User: I have two sequences, and I want to learn what makes a binder better against this target.
Target, a DUF2203 family protein from a Chloroflexota bacterium: MRLDPHRGKTCHQRVSQSPARCCSVHPASLLLYRCAVQRLRTYTVEEANAELPRVKRIVAQIAQLSALLPELEDQARIAEYESKRDGATAEQRERYQQARDAASGAEHERLKAIVTLNGLGIQLKGALEGLIDFPSNRDGEAIELCWKLGEEKVAHWHRVGEGYAGRKRL
Starting binder, a 71-residue minibinder: QVSMNTLLTALSMYVPSNPELMKNVFLDLLDEFDAKGEDLSESEKELKEIIKSFFDMYDSGNKDIIRELFQ

Computed backbone of the complex, before any changes:
């Protein structure tokens, strides 16, 4: 049995020691780090409920737009097909432009609301049902305060990973 | 570690295939923040700085990095 002196551990380790891998300050990595730090902020129950009036509006908008978007996208696809047939009228082309703009506008507003929510450190878990989690702590354990659109206040929690199905009253 | 996984999941689930849409949303938010001026909350100030960091990377020609972040 011959040991391969070319066993690339030294060659692989030299490649693994590439500064790009170990010491690279990739701009996406910096942004993920800053976003992760933003998301590591925690909420007490009192803090979460204090934010809730603004958060309710944001989550309601996300849910409404999420419910609307499939229909707007379907209308835009139909109108596009009609606008590109031989003999399509100017009205059919205008309907496509309007339908495309409506779908694009709704997508823009939904994404803006999601980014705003993430900027508060709040995690969107279900867009249609308006389900969110606030990172929190309970007796030294990292947990999530759970709120769903339609609930008056933040009154539930769950362990990280258990989700809505595992939630418990506060 | 849990917050990082949640962030990557949230961003990847909602990032559009069109990077221009994300750019337009960020510009819209910056306009709203400028209009508020001194009335910005601390969370809004921090989001503003995050968005500025996106544009620093975008303007330096790192568009693929921005796309990777949101995929």
């Amino acid at each position: 049995m011959r040991l391969d002196p070319h066993r690339g551990k030294t060659c692989h380790q030299r490649v693994s020691q590439s500064p790009a891998r170990c010491c690279s300050v990739h701009p996406a990595s910096l942004l993920l780090y800053r976003c992760a730090v933003q998301r590591l902020r925690t909420y007490t129950v009192e803090e979460a409920n204090a934010e809730l009036p603004r958060v309710k509006r944001i989550v309601a908008q996300i849910a409404q737009l999420s419910a609307l978007l499939p229909e707007l996208e379907d209308q835009a696809r139909i109108a596009e097909y009609e606008s590109k047939r031989d003999g399509a009228t100017a009205e059919q082309r205008e309907r496509y432009q309007q339908a495309r703009d409506a779908a694009s506008g709704a997508e823009h507003e939904r994404l803006k609301a999601i980014v705003t929510l993430n900027g508060l450190g709040i995690q969107l878990k279900g867009a249609l049902e308006g389900l969110i989690d606030f990172p929190s702590n309970r007796d030294g354990e990292a947990i999530e305060l759970c709120w769903k659109l339609g609930e008056e206040k933040v009154a539930h929690w769950h362990r990280v990973g258990e989700g809505y199905a595992g939630r418990k009253r506060l | 570690q849990v917050s990082m996984n949640t962030l990557l999941t949230a961003l990847s689930m909602y990032v559009p295939s069109n990077p221009e849409l994300m750019k337009n949303v960020f510009l819209d938010l910056l306009d709203e923040f400028d209009a508020k001026g001194e009335d910005l909350s601390e969370s809004e100030k921090e989001l503003k700085e995050i968005i500025k960091s996106f544009f620093d990377m975008y303007d330096s020609g790192n568009k693929d990095i921005i796309r990777e972040l949101f995929q």
Where does the binder sit?

Expert: Mostly along a target helix running from Glu107 to Leu120. That helix offers nonpolar side chains (Leu111, Ile114, Val115) beside charged ones (Glu107, Glu109, Lys112). A second helix adds Leu32, and Leu124 lies on a nearby strand. In the starting design, helix 2 of the binder does much of the work: Leu21, Val25, Phe26 and Leu29 supply nonpolar contact, while Asp28 and Glu32 form salt bridges with target Lys112. On helix 3, Leu47 meets Val115 and Gly119, and Glu44 pairs with target Arg54. These structures, and every effect on binding discussed here, come from a prediction model's scoring of the interface, not from experiment.

User: Start with helix 2. Does p.Leu29Lys do anything to binding at all?

Expert: Yes, it is predicted to weaken it greatly, so the starting design stays the running best. Leu29 rests against target Lys112 and Val115. With Lys there, the model can't settle on a reliable interface. A likely reason is charge: the swap puts a positive group beside Lys112 and gives up nonpolar contact with Val115.

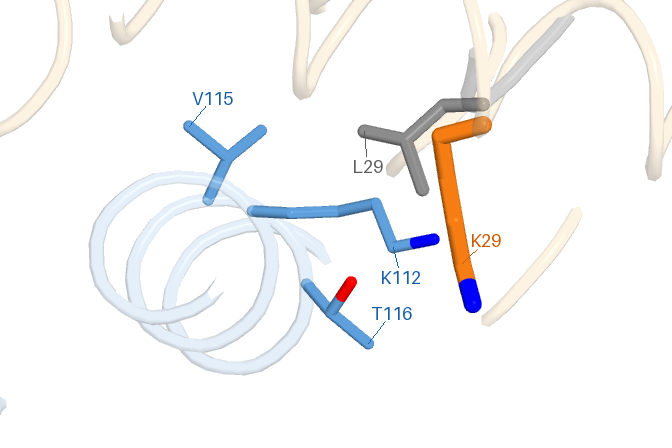
Close-up of p.Leu29Lys, old side chain gray and new one orange, with target residues Lys112, Val115 and Thr116 in blue. Throughout, dashed lines are the polar contacts of just the one model drawn; the text goes by what most predictions agree on, which may be fewer bonds.

User: Now helix 1. True or false: compared with the running best, p.Leu8Met changes binding to the target very little.

Expert: True, by prediction. Leu8 touches target Leu32, and Met8 still does, although the binder's pose shifts somewhat. Both side chains are nonpolar and similar in size, which probably explains the small effect. The swap is not carried forward.

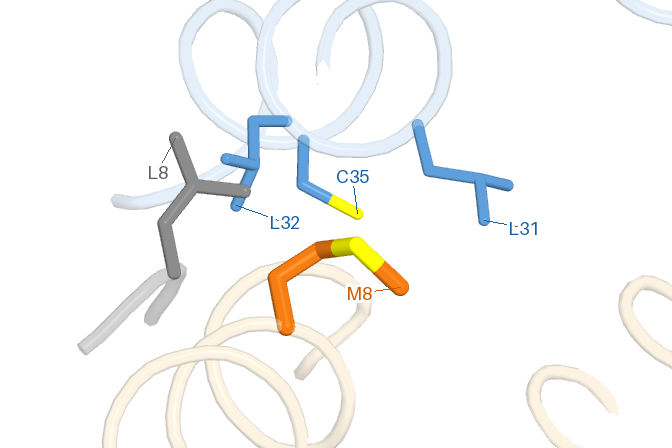
Close-up of p.Leu8Met, with target residues Leu31, Leu32 and Cys35.

User: Met4 is on the same helix and also touches target Leu32. Assess whether the p.Met4Leu variant is likely to gain or lose affinity for the target.

Expert: Likely to gain affinity, according to the model, so this design becomes the running best. The gain doesn't come from a new contact at position 4, because Leu4 has no lasting contact with the target. Instead the pose shifts, bringing Thr6 against target Val37 and Leu11 against target Ile114. Those new contacts may account for the improvement, but the link is only an inference.

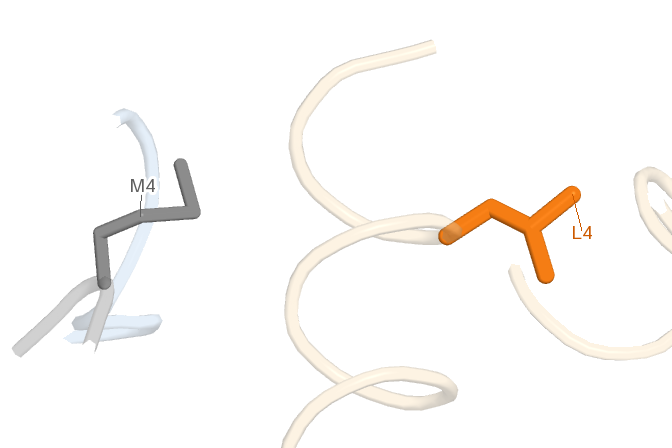
Close-up of p.Met4Leu, where no target residue is close enough to be drawn.

User: With Leu4 kept, move to the loop after helix 1, where Val15 touches target Leu111. Does p.Val15Asp do anything to binding at all?

Expert: Yes, it is expected to weaken it greatly, and the running best stands. Asp15 keeps no stable contact with the target, and the binder adopts a different pose. A charged side chain is a poor replacement for a nonpolar one facing Leu111, which plausibly explains the loss.

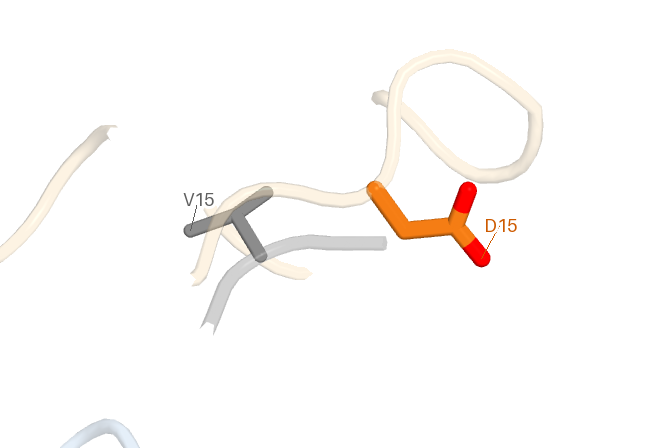
Close-up of p.Val15Asp, where no target residue is close enough to be drawn.

User: Glu32, on helix 2, pairs with target Lys112. True or false: compared with the running best, p.Glu32Arg changes binding to the target very little.

Expert: False; binding is predicted to deteriorate by a large margin, and the swap is dropped. Glu32 forms a salt bridge with Lys112. Arg32 reverses the charge, so attraction would turn into repulsion, and the model no longer gives a trustworthy interface.

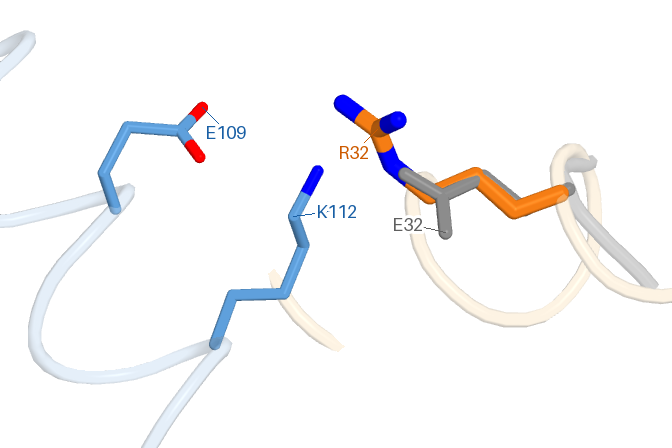
Close-up of p.Glu32Arg, with target residues Glu109 and Lys112.

User: Val25 is on that helix too, against target His108, Leu111 and Lys112. Assess whether the p.Val25Trp variant is likely to gain or lose affinity for the target.

Expert: Likely to lose affinity, and heavily, in the model's view; Val25 stays. Trp is nonpolar enough for the neighborhood but much larger than Val. The probable problem is room, since Val25 already touches three target residues. The predicted interface becomes unreliable, so no new contacts can be read from it.

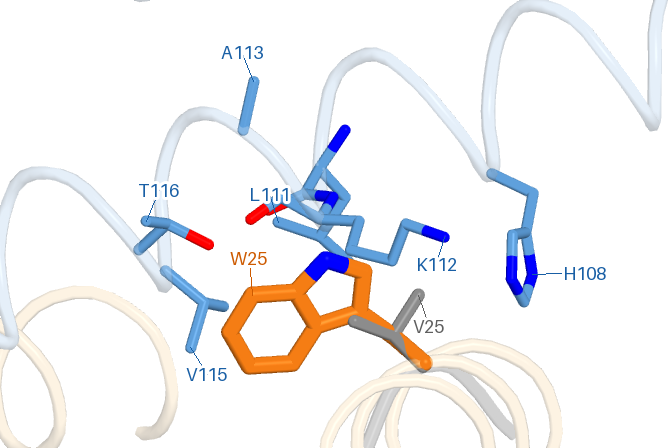
Close-up of p.Val25Trp, with target residues His108, Leu111, Lys112, Ala113, Val115 and Thr116.

User: Back on helix 1, Ser12 has no stable contact with the target. Does p.Ser12Val do anything to binding at all?

Expert: Yes, the prediction is that it weakens it greatly, so Ser12 remains. Val12 does gain contact with target Leu32, and binder Phe54 and Met57 reach Leu31. But the pose shifts: Thr6 leaves Val37, Leu11 leaves Ile114 and Tyr14 leaves Leu124, while binder Lys36 comes near target Arg54, which has the same charge. One new nonpolar contact probably doesn't repay those losses.

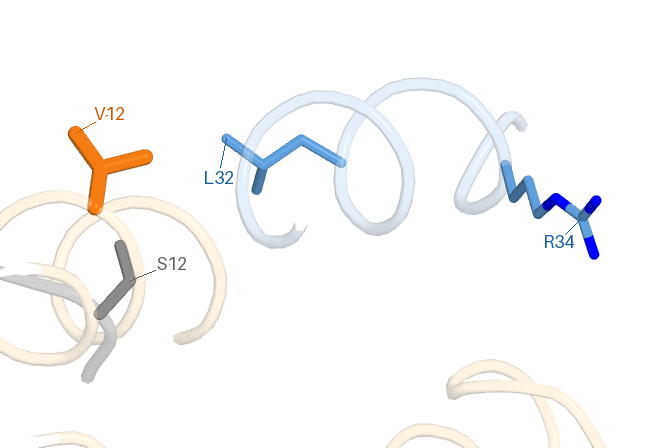
Close-up of p.Ser12Val, with target residues Leu32 and Arg34.

User: Leu47, on helix 3, sits against target Val115 and Gly119. True or false: compared with the running best, p.Leu47Thr changes binding to the target very little.

Expert: False; binding is modelled as deteriorating sharply, and Leu47 is kept. Thr47 makes only faint contact with Val115 and Gly119. The pose also shifts, with Tyr14 gaining target Ala127 while Thr6 loses Val37 and Leu11 loses Ile114. Thr is smaller and more polar than Leu, so it likely fills this spot less well.

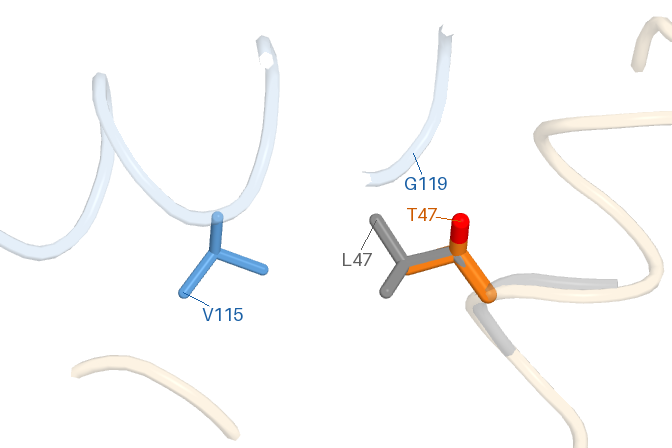
Close-up of p.Leu47Thr, with target residues Val115 and Gly119.

User: Leu7, on helix 1, touches target Asn118. Assess whether the p.Leu7Lys variant is likely to gain or lose affinity for the target.

Expert: Likely to lose affinity, the model suggests, so the running best is unchanged. Lys7 has no lasting contact with the target, and the binder settles into a different pose. Replacing a nonpolar side chain with a charged one seems to cost the contact here.

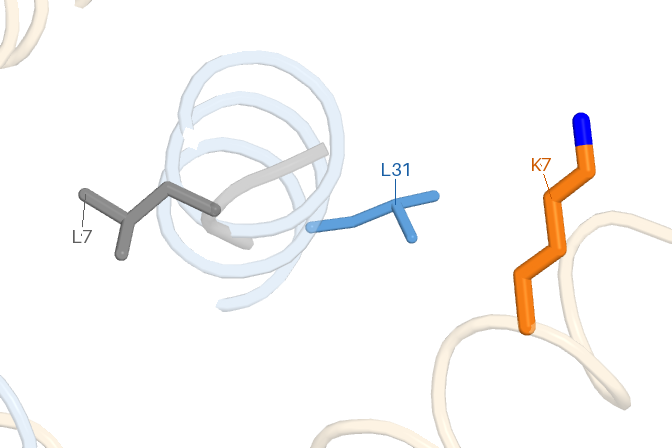
Close-up of p.Leu7Lys, with target residue Leu31.

User: Gln71 is the binder's last residue, in a loop. Does p.Gln71Glu do anything to binding at all?

Expert: Not really; it's predicted to be neutral, and it isn't carried forward. Neither Gln71 nor Glu71 has a stable contact with the target, so the added negative charge probably has little to act on.

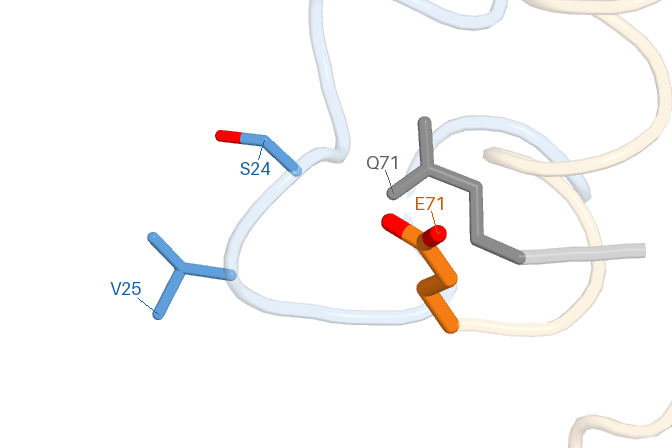
Close-up of p.Gln71Glu, with target residues Ser24 and Val25.

User: Phe26, on helix 2, rests on target Val115. True or false: compared with the running best, p.Phe26Ile changes binding to the target very little.

Expert: False; binding is expected to deteriorate greatly, and Phe26 stays. Ile is also nonpolar, so polarity is not the issue. It is smaller and lacks the aromatic ring, and may cover Val115 less fully. The model finds no dependable interface for this variant.

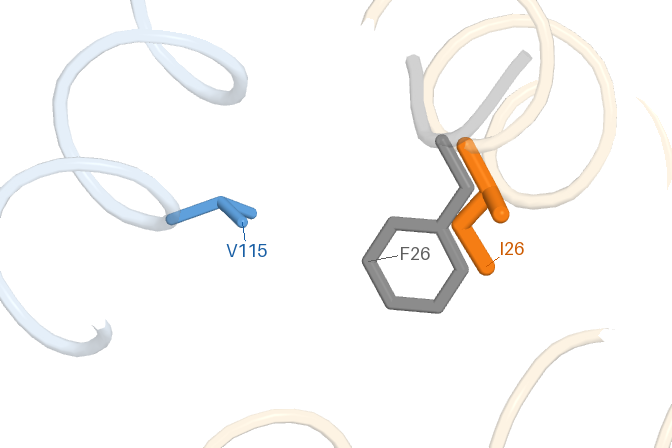
Close-up of p.Phe26Ile, with target residue Val115.

User: Return to Leu7, this time with a polar, uncharged residue. Assess whether the p.Leu7Asn variant is likely to gain or lose affinity for the target.

Expert: Likely to lose affinity, by prediction, so Leu7 is retained. Asn7 only grazes target Asn118 and Gln123. The pose shifts as well: Thr6 trades Val37 for Lys125, and Leu11 loses both Ile114 and Val115. With Lys also predicted to be worse here, the position appears to favor a nonpolar side chain.

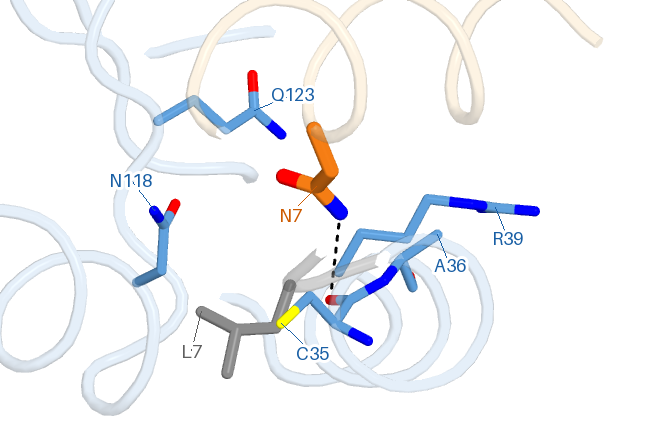
Close-up of p.Leu7Asn, with target residues Cys35, Ala36, Arg39, Asn118 and Gln123.

User: Asn5, nearby on helix 1, touches target Tyr33. Does p.Asn5Arg do anything to binding at all?

Expert: Yes, it's predicted to strengthen it, and this design becomes the running best, carrying Arg5 along with Leu4. The contacts don't explain why. Arg5 keeps no stable contact with the target, the touch on Tyr33 disappears, and a shift in pose takes Thr6 off Val37.

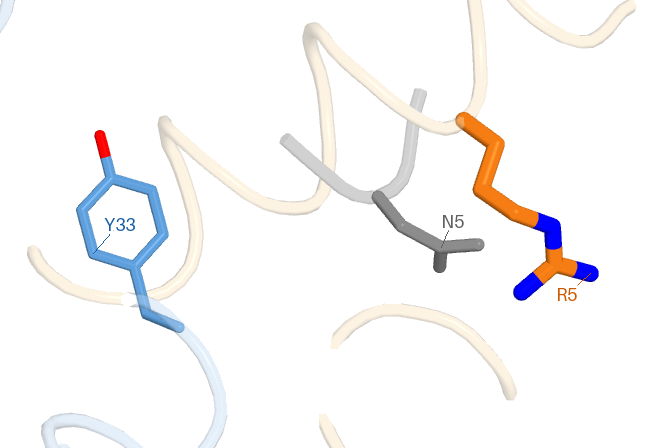
Close-up of p.Asn5Arg, with target residue Tyr33.

User: Thr47 was polar as well as small. Try a nonpolar residue there. True or false: compared with the running best, p.Leu47Val changes binding to the target very little.

Expert: False; binding is again predicted to deteriorate greatly, and Leu47 is kept. Val is nonpolar but smaller than Leu, and the model can't place the interface reliably. Since Thr is smaller too, size looks important at this position, facing Val115 and Gly119.

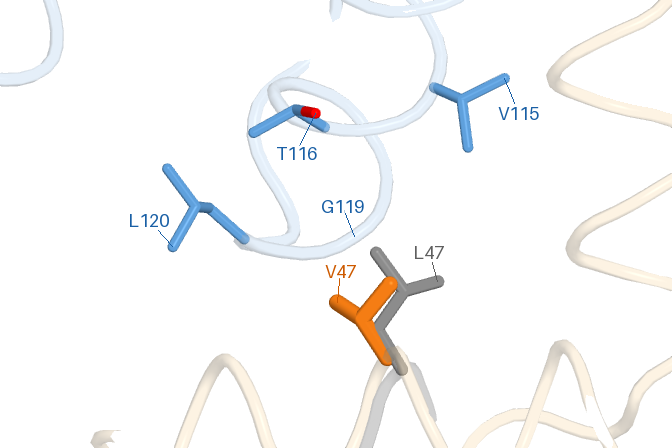
Close-up of p.Leu47Val, with target residues Val115, Thr116, Gly119 and Leu120.

User: Ser53 is further along helix 3, without a stable target contact. Assess whether the p.Ser53Glu variant is likely to gain or lose affinity for the target.

Expert: Likely neither; affinity probably holds, as modelled. Glu53 makes no lasting contact either, though the pose moves a little. A new charge with no steady partner probably adds little, and the swap is not kept.

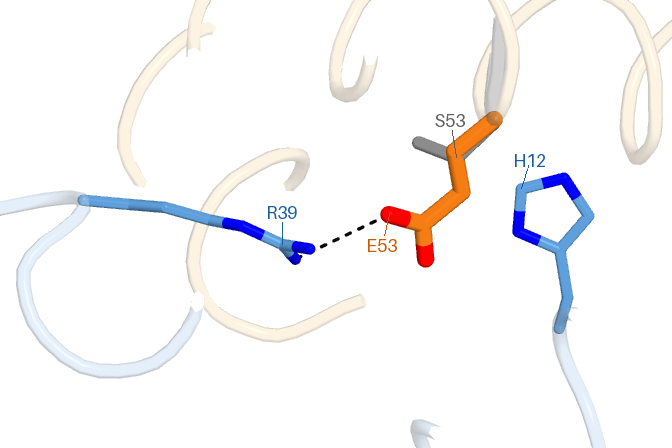
Close-up of p.Ser53Glu, with target residues His12 and Arg39.

User: Ser43, also on helix 3, lightly touches target Gly119 and Leu120. Does p.Ser43Asp do anything to binding at all?

Expert: Not really; it's predicted to be neutral, so Ser43 stays. Asp43 gains a salt bridge with target Arg41 and still touches Leu120, but it also comes near target Glu51, which carries the same charge. That repulsion may offset the new attraction.

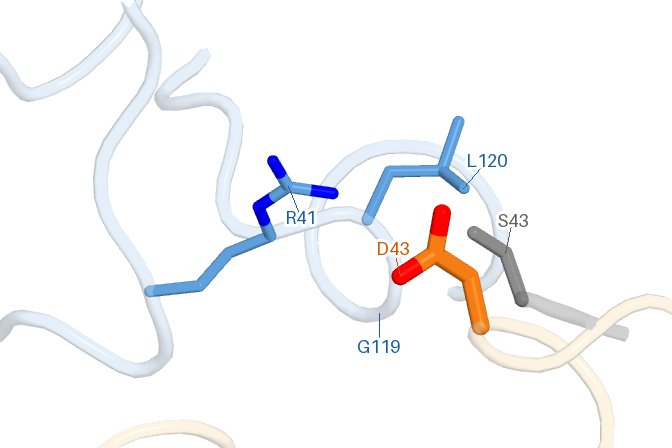
Close-up of p.Ser43Asp, with target residues Arg41, Gly119 and Leu120.

User: So which design finishes as the best, and what does it look like?

Expert: The one carrying p.Met4Leu + p.Asn5Arg, predicted to bind far better than the starting design.
Final binder: QVSLRTLLTALSMYVPSNPELMKNVFLDLLDEFDAKGEDLSESEKELKEIIKSFFDMYDSGNKDIIRELFQ
Its modelled interface is confident. Leu11 reaches target Ile114, Val115 and Asn118, Thr6 rests on Leu40, and the side chain of Tyr14 hydrogen-bonds to the backbone of Leu124. The helix 2 contacts and the salt bridges to Lys112 and Arg54 remain.

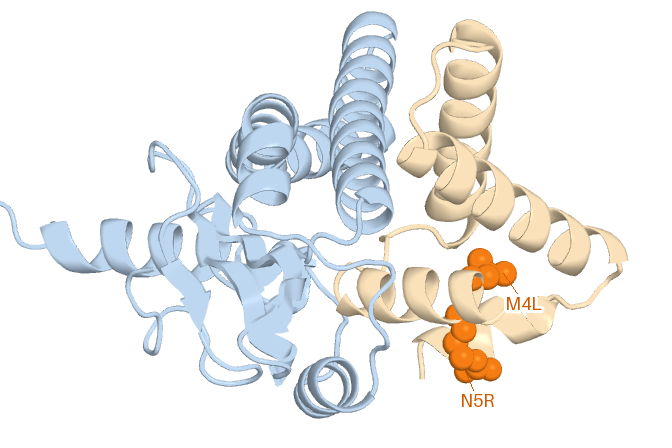
The whole final complex, target pale blue and binder pale orange, with the swapped side chains at positions 4 and 5 as orange spheres.

User: What does this target want from a binder?

Expert: The predictions favor a nonpolar face on helix 2, set against Leu111 and Val115, with negative charge beside it for Lys112. Position 29 favors Leu over Lys, position 26 favors Phe over the smaller Ile, and position 25 favors Val over bulky Trp. Glu32 should stay negative. On helix 3, position 47 favors full-sized Leu, as both smaller replacements are predicted to be much worse. On helix 1 and the loop after it, Leu7 and Val15 should stay nonpolar, while position 8 accepts Leu or Met.

Avoid positive charge facing Lys112, polar or charged residues in the nonpolar contacts, and added bulk where the fit is already close. A new contact is no guarantee either: Val12 gains one and is still predicted to be much worse. Positions 43, 53 and 71 tolerate the acidic swaps tried, without a predicted benefit. Leu4 and Arg5 are both favored, but neither touches the target steadily, so the reason for their benefit remains uncertain.